# Fitting a nanobody to a DUF2442 domain-containing protein

The site on this DUF2442 domain-containing protein mixes oily side chains with charged ones, most of them acidic. Covering the oily parts is favorable, but covering a charge strips away its water, so a binder has to manage both on a surface of helices and strands.

Target sequence: MLEAVPSQNVPYGADQTLFVVIDRRDKGKEIRVERYDLDTTISELVAGCFNDPIKVISFNTLEHWMKDISIDVAGEIRARCDIDGIRLPDYLSDFVESHS

Starting nanobody: DVQLVESGGGLVQAGGSLRLSCAASGFTLSNSYMYWGRQAPGKGREWVSGINPRGSGSAYASSVKGRFTISRDNAKNTLYLQMNNLKPEDTALYYCAKLDYNDPEGYGGDGFGYWGQGTQVTVSS

Here is the predicted structure of the unmutated complex.
């Protein structure tokens, strides 16, 4: 039984990199939110789909590596906000400042 | 097999113009934020411009704003950078890039994921 299936309904592929947002919830509990696509993950971060994101991890299930990509994601969030002409969402201020 | 190939560079006098192209293959350009970066001799990489997937929004580094225009033709899977009023400080290797973390060794610290070989732009005074 594969209980490690992401909490979101994502398609499986032959070569899969997962993107895990560590999201802090009420009372400081940190949960893993797994995604299949980095562009979508960043769009969701900008759209306010998380509570208090603290880091983003890239994880490859076939090659068994992981990397903290929070700095790169913070930079991408700033760039996309600038490109799309929107203000950085307030709830992301700590994330972006922490990873600059 | 993702590939980005830049072209359109060359030698130009200050005040001149060039149009760079970035031909993409192995992925659908219309699904991605795309970027131009540059690297001058002896310097680190500099973010130059970015454009959203539909081409409806774009942003520029302060050093090029008002002189450079990024655009995309999603039907041709091609990204462009129109460079006007070129200055000697614009001399650099120009490359296009996209965010992608599918390569375990591909996170090189610049946050782009993929970039092409680049096209040289040299602006003489």
């Amino acid at each position: 039984m594969l209980e490690a299936v992401p909490s979101q309904n994502v398609p499986y592929g032959a070569d899969q990199t997962l993107f895990v947002v560590i999201d802090r919830r009420d009372k400081g509990k940190e949960i893993r939110v797994e995604r299949y696509d980095l562009d979508t993950t960043i769009s969701e971060l900008v759209a306010g789909c998380f509570n208090d994101p603290i880091k983003v991890i890239s994880f490859n299930t076939l090659e068994h590596w992981m990397k903290d990509i929070s700095i790169d994601v913070a930079g991408e969030i700033r760039a996309r906000c600038d490109i799309d002409g929107i203000r950085l969402p307030d709830y992301l201020s700590d994330f972006v400042e922490s990873h600059s | 097999d993702v590939q980005l190939v830049e072209s359109g560079g060359g030698l130009v006098q200050a005040g001149g113009s060039l149009r760079l192209s970035c031909a993409a293959s192995g992925f659908t350009l219309s699904n991605s934020y795309m970027y131009w970066g540059r690297q001058a001799p002896g310097k680190g990489r500099e973010w130059v411009s970015g454009i959203n997937p539909r081409g409806s929004g774009s942003a520029y580094a302060s050093s090029v704003k008002g002189r450079f225009t990024i655009s995309r033709d999603n039907a041709k899977n091609t990204l462009y950078l129109q460079m006007n009023n070129l200055k000697p400080e614009d001399t650099a290797l120009y490359y296009c890039a996209k965010l992608d973390y599918n390569d375990p060794e591909g996170y090189g610290g610049d946050g782009f994921g993929y970039w092409g070989q680049g096209t040289q732009v040299t602006v003489s005074s």

Every structure and outcome here is a computed prediction, with no lab measurement behind it. Residues are numbered sequentially along each chain, not by an antibody scheme. Each design mutates the current lead, initially the starting nanobody, whose binding loops are CDR1, CDR2 and CDR3.

1. Does Y33R in CDR1 make this binder stickier? Result: No, it is predicted to be far less sticky. Tyr33 rests against the target's Arg80, Ile83 and Asp84 and hydrogen-bonds to Asp84. Arginine might seem a good partner for that acid, yet the mutant has no reliable pose, perhaps because a flexible chain cannot replace a flat ring.

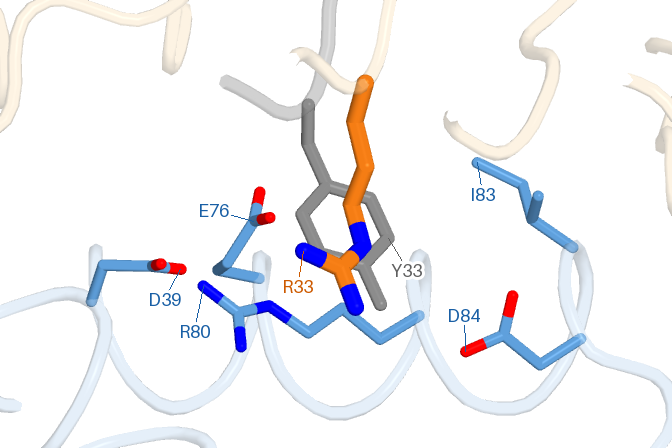
Y33R near the target's Arg80, Ile83 and Asp84, with the old side chain gray, the new one orange and target residues blue. The close-ups each come from a single predicted structure, whose polar contacts are dashed; the text goes by what most predictions agree on, which may be fewer bonds.

2. Is Y33T an upgrade or a downgrade for binding? Result: A large predicted downgrade. Threonine keeps a hydroxyl but is probably too short to reach the target's Asp84 or cover Ile83, and the binder's placement becomes uncertain.

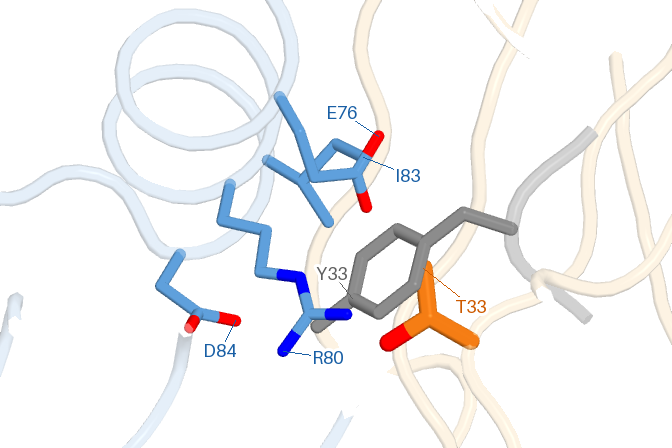
Y33T beside the target's Glu76, Arg80, Ile83 and Asp84.

3. Does the Y33L, Y101W, N102D, G111E variant bind more tightly than the current lead? Result: No, predicted binding is far weaker. Besides Tyr33, it replaces CDR3's Tyr101, which touches the target's Phe19, Leu38 and Ile69 and hydrogen-bonds to Asp72. It also adds acids near an acidic surface. No clear pose emerges, and any of these changes could be responsible.

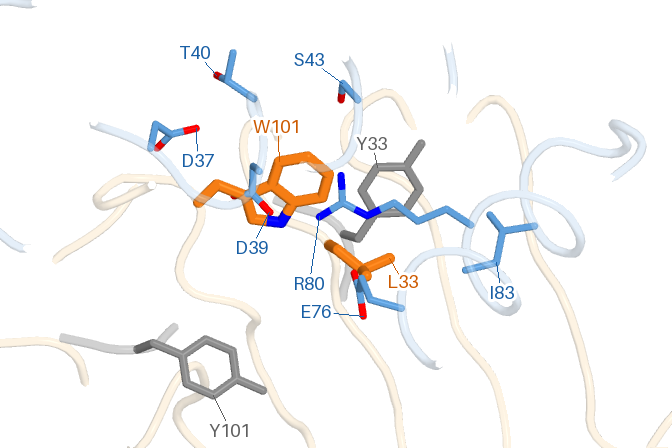
Y101W and Y33L laid onto the lead's pose, with target residues including Asp39, Glu76 and Arg80.

4. Would Y33N, G57N, A59V and N102M be a step backward? Result: Yes, modelled binding worsens sharply. The Tyr33 ring goes, and valine adds bulk where CDR2's Ala59 meets the target's Asp82 and Ile83. Binder residues Gly57 and Asn102 have only glancing contacts to lose. The pose is unresolved, and the effects cannot be separated.

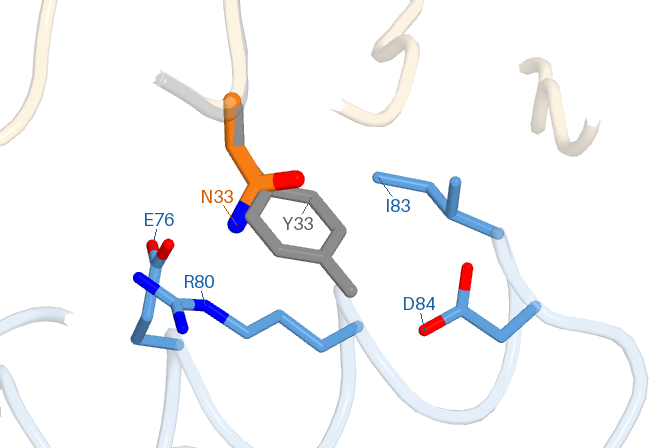
Y33N laid onto the lead's pose near the target's Arg80, Ile83 and Asp84.

5. Relative to the current lead, is S58P a tighter or a looser binder? Result: Much looser, by prediction. The binder's Ser58 makes a backbone-to-backbone hydrogen bond with the target's Ile83. Proline lacks an amide hydrogen and restricts backbone shape, either of which could explain why no convincing complex forms.

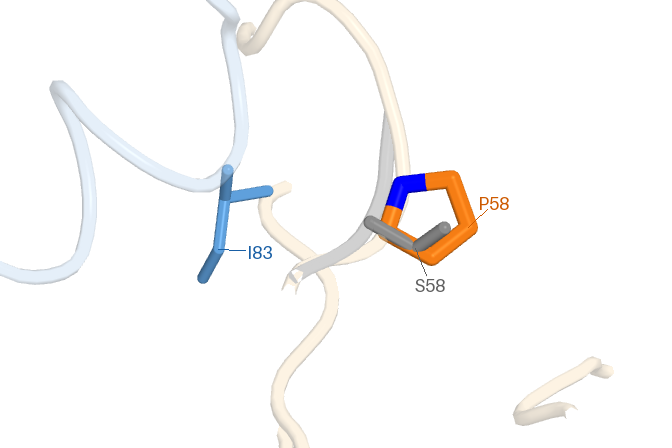
S58P laid onto the lead's pose beside the target's Ile83.

6. Does P104V make the binder stickier? Result: No, about equally sticky in the prediction. Proline and valine both lie against the target's Trp65, suggesting that either small nonpolar side chain serves this CDR3 position. The lead keeps Pro104.

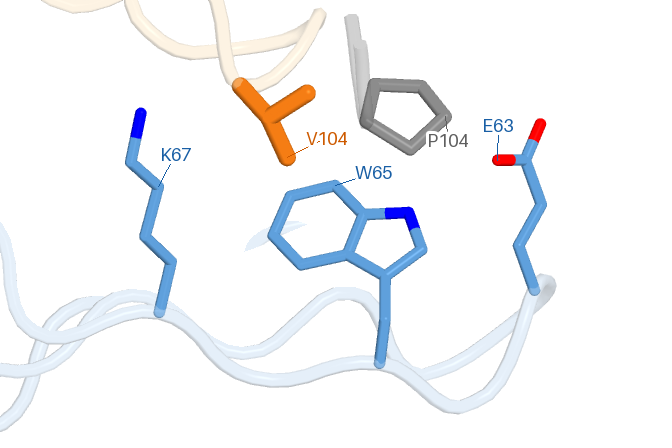
P104V with the target's Glu63, Trp65 and Lys67.

7. Is D103G an upgrade or a downgrade? Result: A predicted upgrade, and it becomes the current lead. Asp103 in CDR3 has no lasting target contact, and glycine only brushes the target's Trp65. That hardly explains the gain, which may come from shedding a negative charge or letting the loop bend differently.

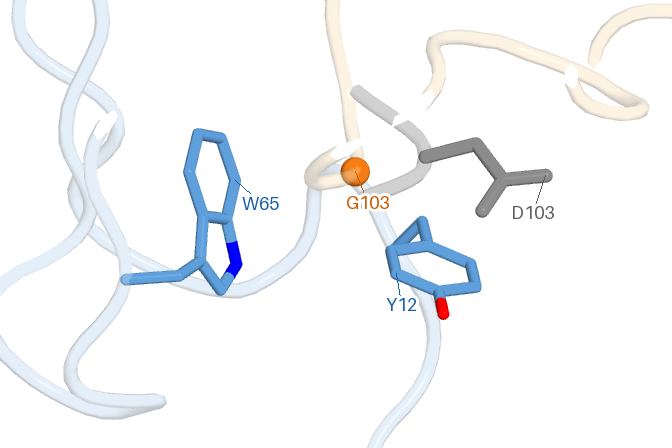
D103G with the target's Tyr12 and Trp65.

8. Do Y33F, Y35Q, N52G and L99S together tighten binding? Result: No, computed binding is far looser. In the lead, Tyr33 and Asn52 hydrogen-bond to the target's Asp84, Tyr35 bonds to its Glu76, and Leu99 sits against its Leu38 and Glu76. Phenylalanine and glycine cannot make those side-chain bonds, and serine offers little oily surface. The variant has no dependable pose, and no single culprit is isolated.

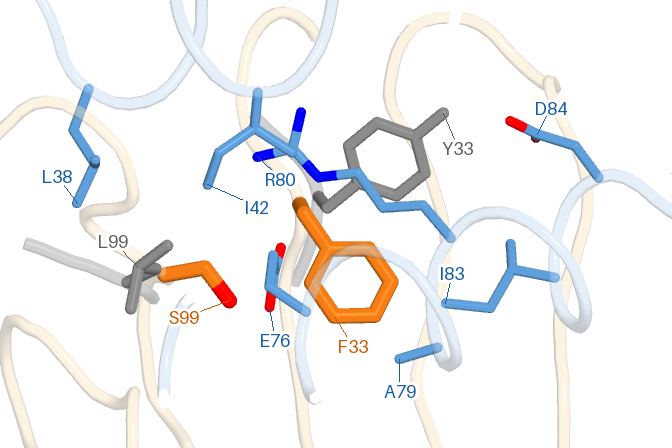
Y33F and L99S laid onto the lead's pose, with target residues including Leu38, Glu76 and Asp84.

9. Would Y107G be a step backward? Result: No, the prediction is more like standing still. In the starting design, CDR3's Tyr107 contacts the target's Ser58, Lys67 and Ile69, but in the current lead it has no stable partner, and neither does glycine. The ring seems dispensable here, and the lead is unchanged.

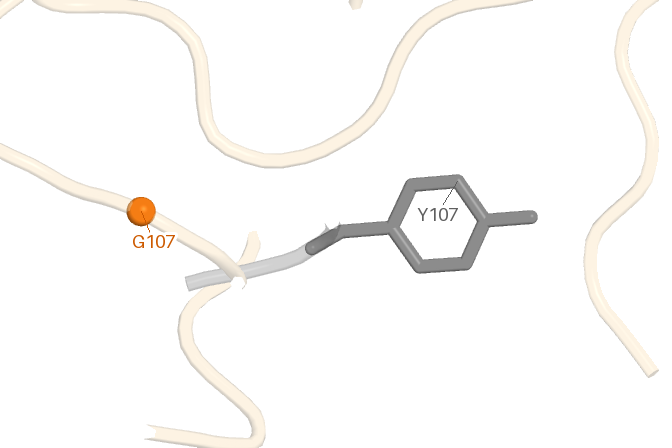
Y107G with the old binder laid onto the new pose and no target residue close enough to draw.

10. Is S32L a tighter or a looser binder than the current lead? Result: Tighter, as modelled, and Leu32 is carried forward. Both side chains only graze the target's Asp39, so contacts do not account for the difference. Leucine might help shape CDR1 next to Tyr33.

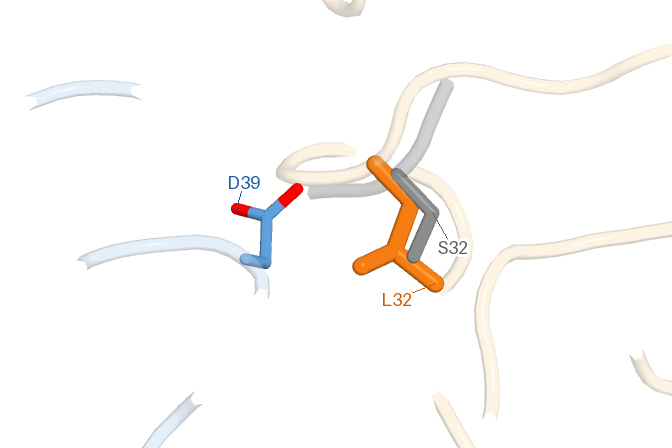
S32L beside the target's Asp39.

11. Do L29F, S56T, Y107G and G113F make the binder stickier? Result: Yes, it is predicted to be stickier, and all four join the lead. Of the new residues, only Phe113 reaches the target, lightly touching Glu76. Elsewhere, the binder's Tyr101 gains contact with target Thr17 and a hydrogen bond to target Ser58, while the binder's Phe112 meets target Val73. CDR3 may be settling better, though no individual mutation can take the credit.

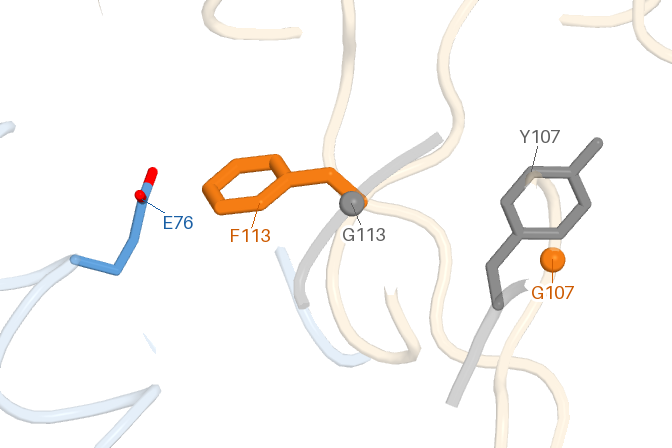
G113F and Y107G with the target's Glu76.

12. Is N102S an upgrade or a downgrade? Result: Neither; predicted binding moves sideways. Neither side chain holds a target contact at this CDR3 position, which probably explains the indifference. Asn102 stays.

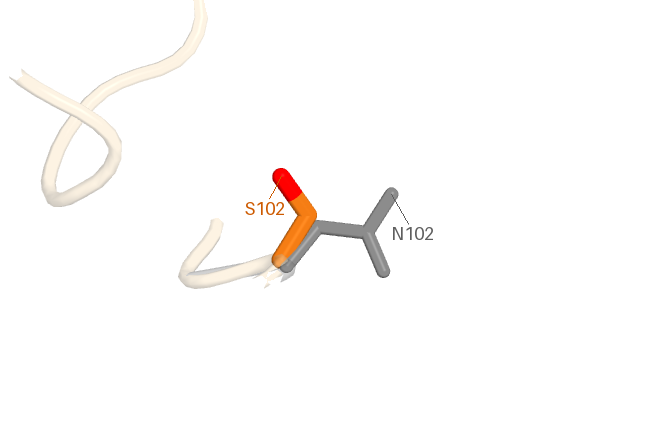
N102S, with no target residue near enough to draw.

13. Does the L32I, I51Y, P104L, F112I variant bind more tightly than the current lead? Result: No, far less tightly by prediction, with no trustworthy pose. The lead's Phe112 spans the target's Leu38, Asp72, Val73 and Glu76, a patch isoleucine may fill poorly. But tyrosine also adds bulk near the target's Ile83, and the residues facing its Asp39 and Trp65 change too, so the cause stays open.

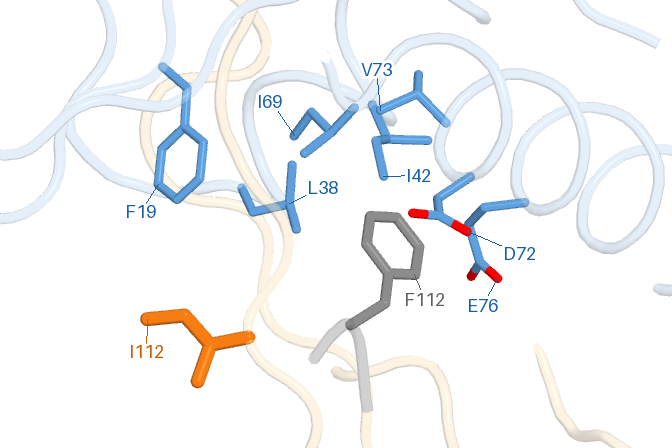
F112I laid onto the lead's pose, with target residues including Leu38, Asp72, Val73 and Glu76.

14. Would Y33N alone be a step backward? Result: Yes, expected binding worsens greatly. This mutation, part of design 4, is enough by itself to leave the current lead without a settled pose. Asparagine can hydrogen-bond, but it likely lacks the reach and surface that tyrosine offers the target's Arg80, Ile83 and Asp84.

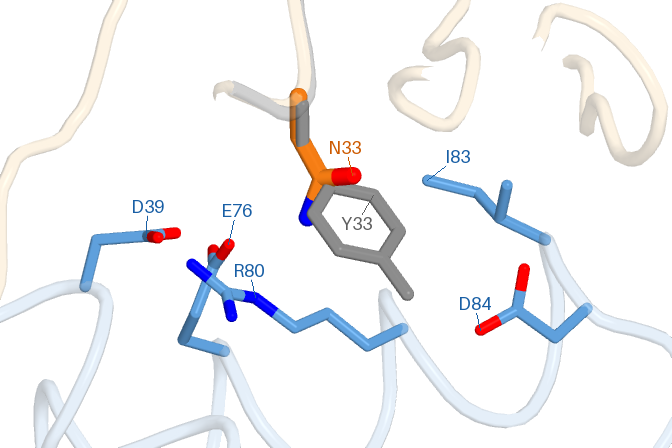
Y33N laid onto the lead's pose, with target residues including Asp39, Arg80 and Asp84.

15. Is the L32V, Y35A, N52M, Y101S variant a tighter or a looser binder? Result: Far looser in the prediction. It removes the side chains that hydrogen-bond to the target's Glu76, Asp84 and Ser58, including the ring lying across its Thr17, Phe19, Trp65 and Ile69. These losses plausibly add up, but the pose is too uncertain to inspect.

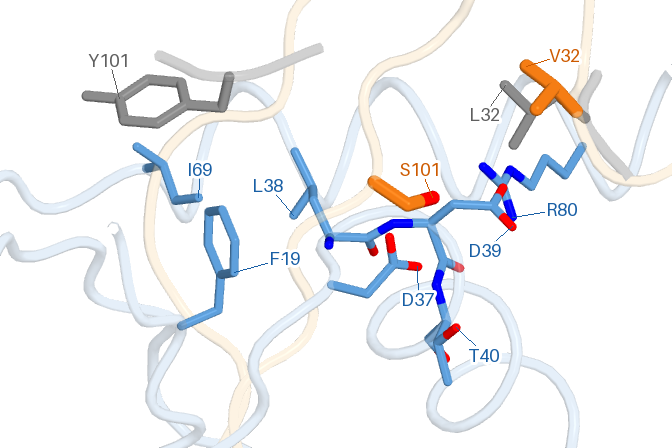
Y101S and L32V laid onto the lead's pose, with target residues including Phe19, Asp39 and Ile69.

16. Do N31F, L32T, Y33V and L99H make the binder stickier? Result: No, it is computed to be much less sticky. The lead's Asn31, Leu32 and Leu99 all sit by the target's Asp39, and Leu99 also covers its Leu38. Losing Tyr33 could alone explain why the variant cannot be placed reliably, so we learn little about the other mutations.

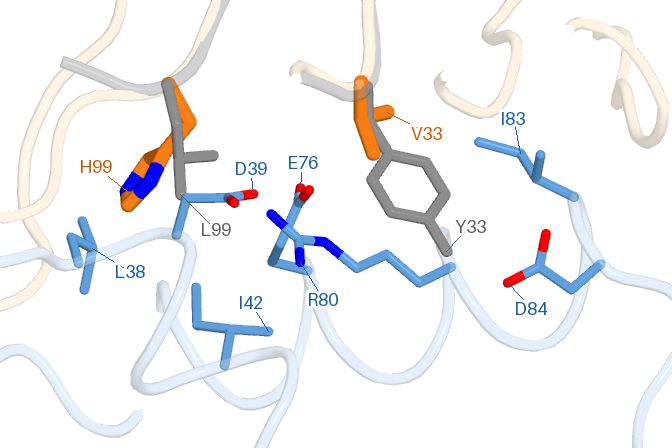
Y33V and L99H laid onto the lead's pose, with target residues including Leu38, Asp39 and Ile83.

17. Is the L32S, G57R, S58T, F113A variant an upgrade or a downgrade? Result: A large predicted downgrade, so the lead stands. New hydrogen bonds appear, from Ser32 to the target's Asp39 and from Arg57 to its Asp84 backbone. However, binder position 58 loses its backbone bond to target Ile83, Asn52 lets go of target Ile83 and Asp84, and Leu99 leaves target Asp39. The favorable S32L is also undone. The new contacts apparently fail to make up for all this.

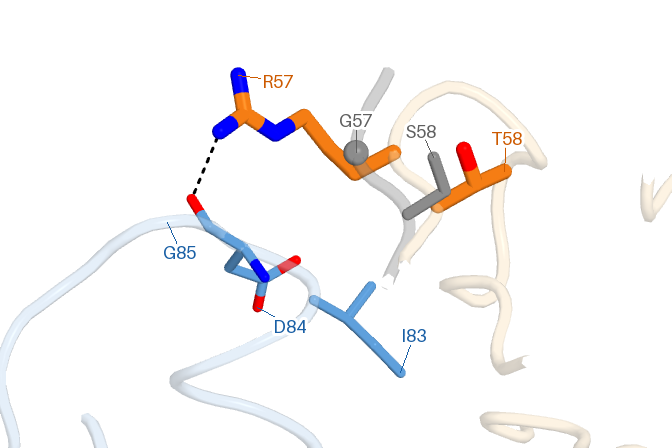
G57R and S58T with the target's Ile83, Asp84 and Gly85.

The best overall is design 11, which carries L29F, S32L, S56T, D103G, Y107G and G113F. It has a confidently modelled interface and is predicted to bind far better than the start.

Final sequence: DVQLVESGGGLVQAGGSLRLSCAASGFTFSNLYMYWGRQAPGKGREWVSGINPRGTGSAYASSVKGRFTISRDNAKNTLYLQMNNLKPEDTALYYCAKLDYNGPEGGGGDGFFYWGQGTQVTVSS

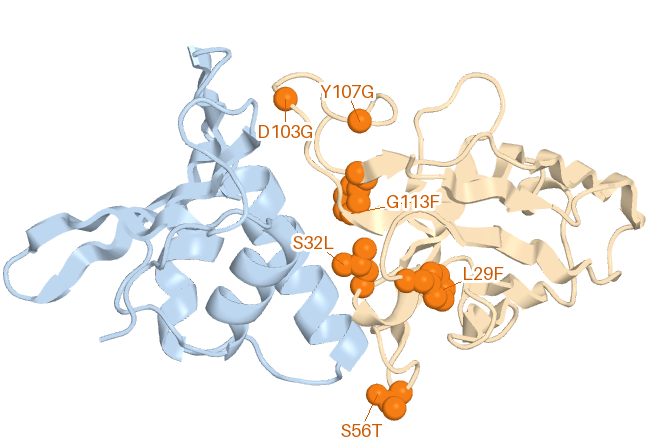
The final complex, with the target pale blue, the binder pale orange and side chains that differ from the start as orange spheres.

So what does this target want? Along its helical stretch from Glu76 to Asp84, the predictions favor uncharged hydrogen-bond donors combined with close packing. The binder's Tyr33 is the clearest case, since arginine, threonine and asparagine each fall far short. Binder residues Tyr35, Asn52 and Ala59 complete this patch, together with a backbone at position 58 that can pair with the target's Ile83.

In CDR3, the favored design covers the target's oily residues with Leu99, Tyr101 and Phe112, although these are only ever mutated alongside others. Position 104 accepts proline or valine, while 102 and 107 tolerate the single swaps tried. At the binder's edges, the predictions prefer leucine to serine at 32 and glycine to aspartate at 103, despite little change in direct contact.

The predictions argue against replacing Tyr33, putting proline at binder position 58, or changing several of the main contact residues at once, even in exchange for new hydrogen bonds.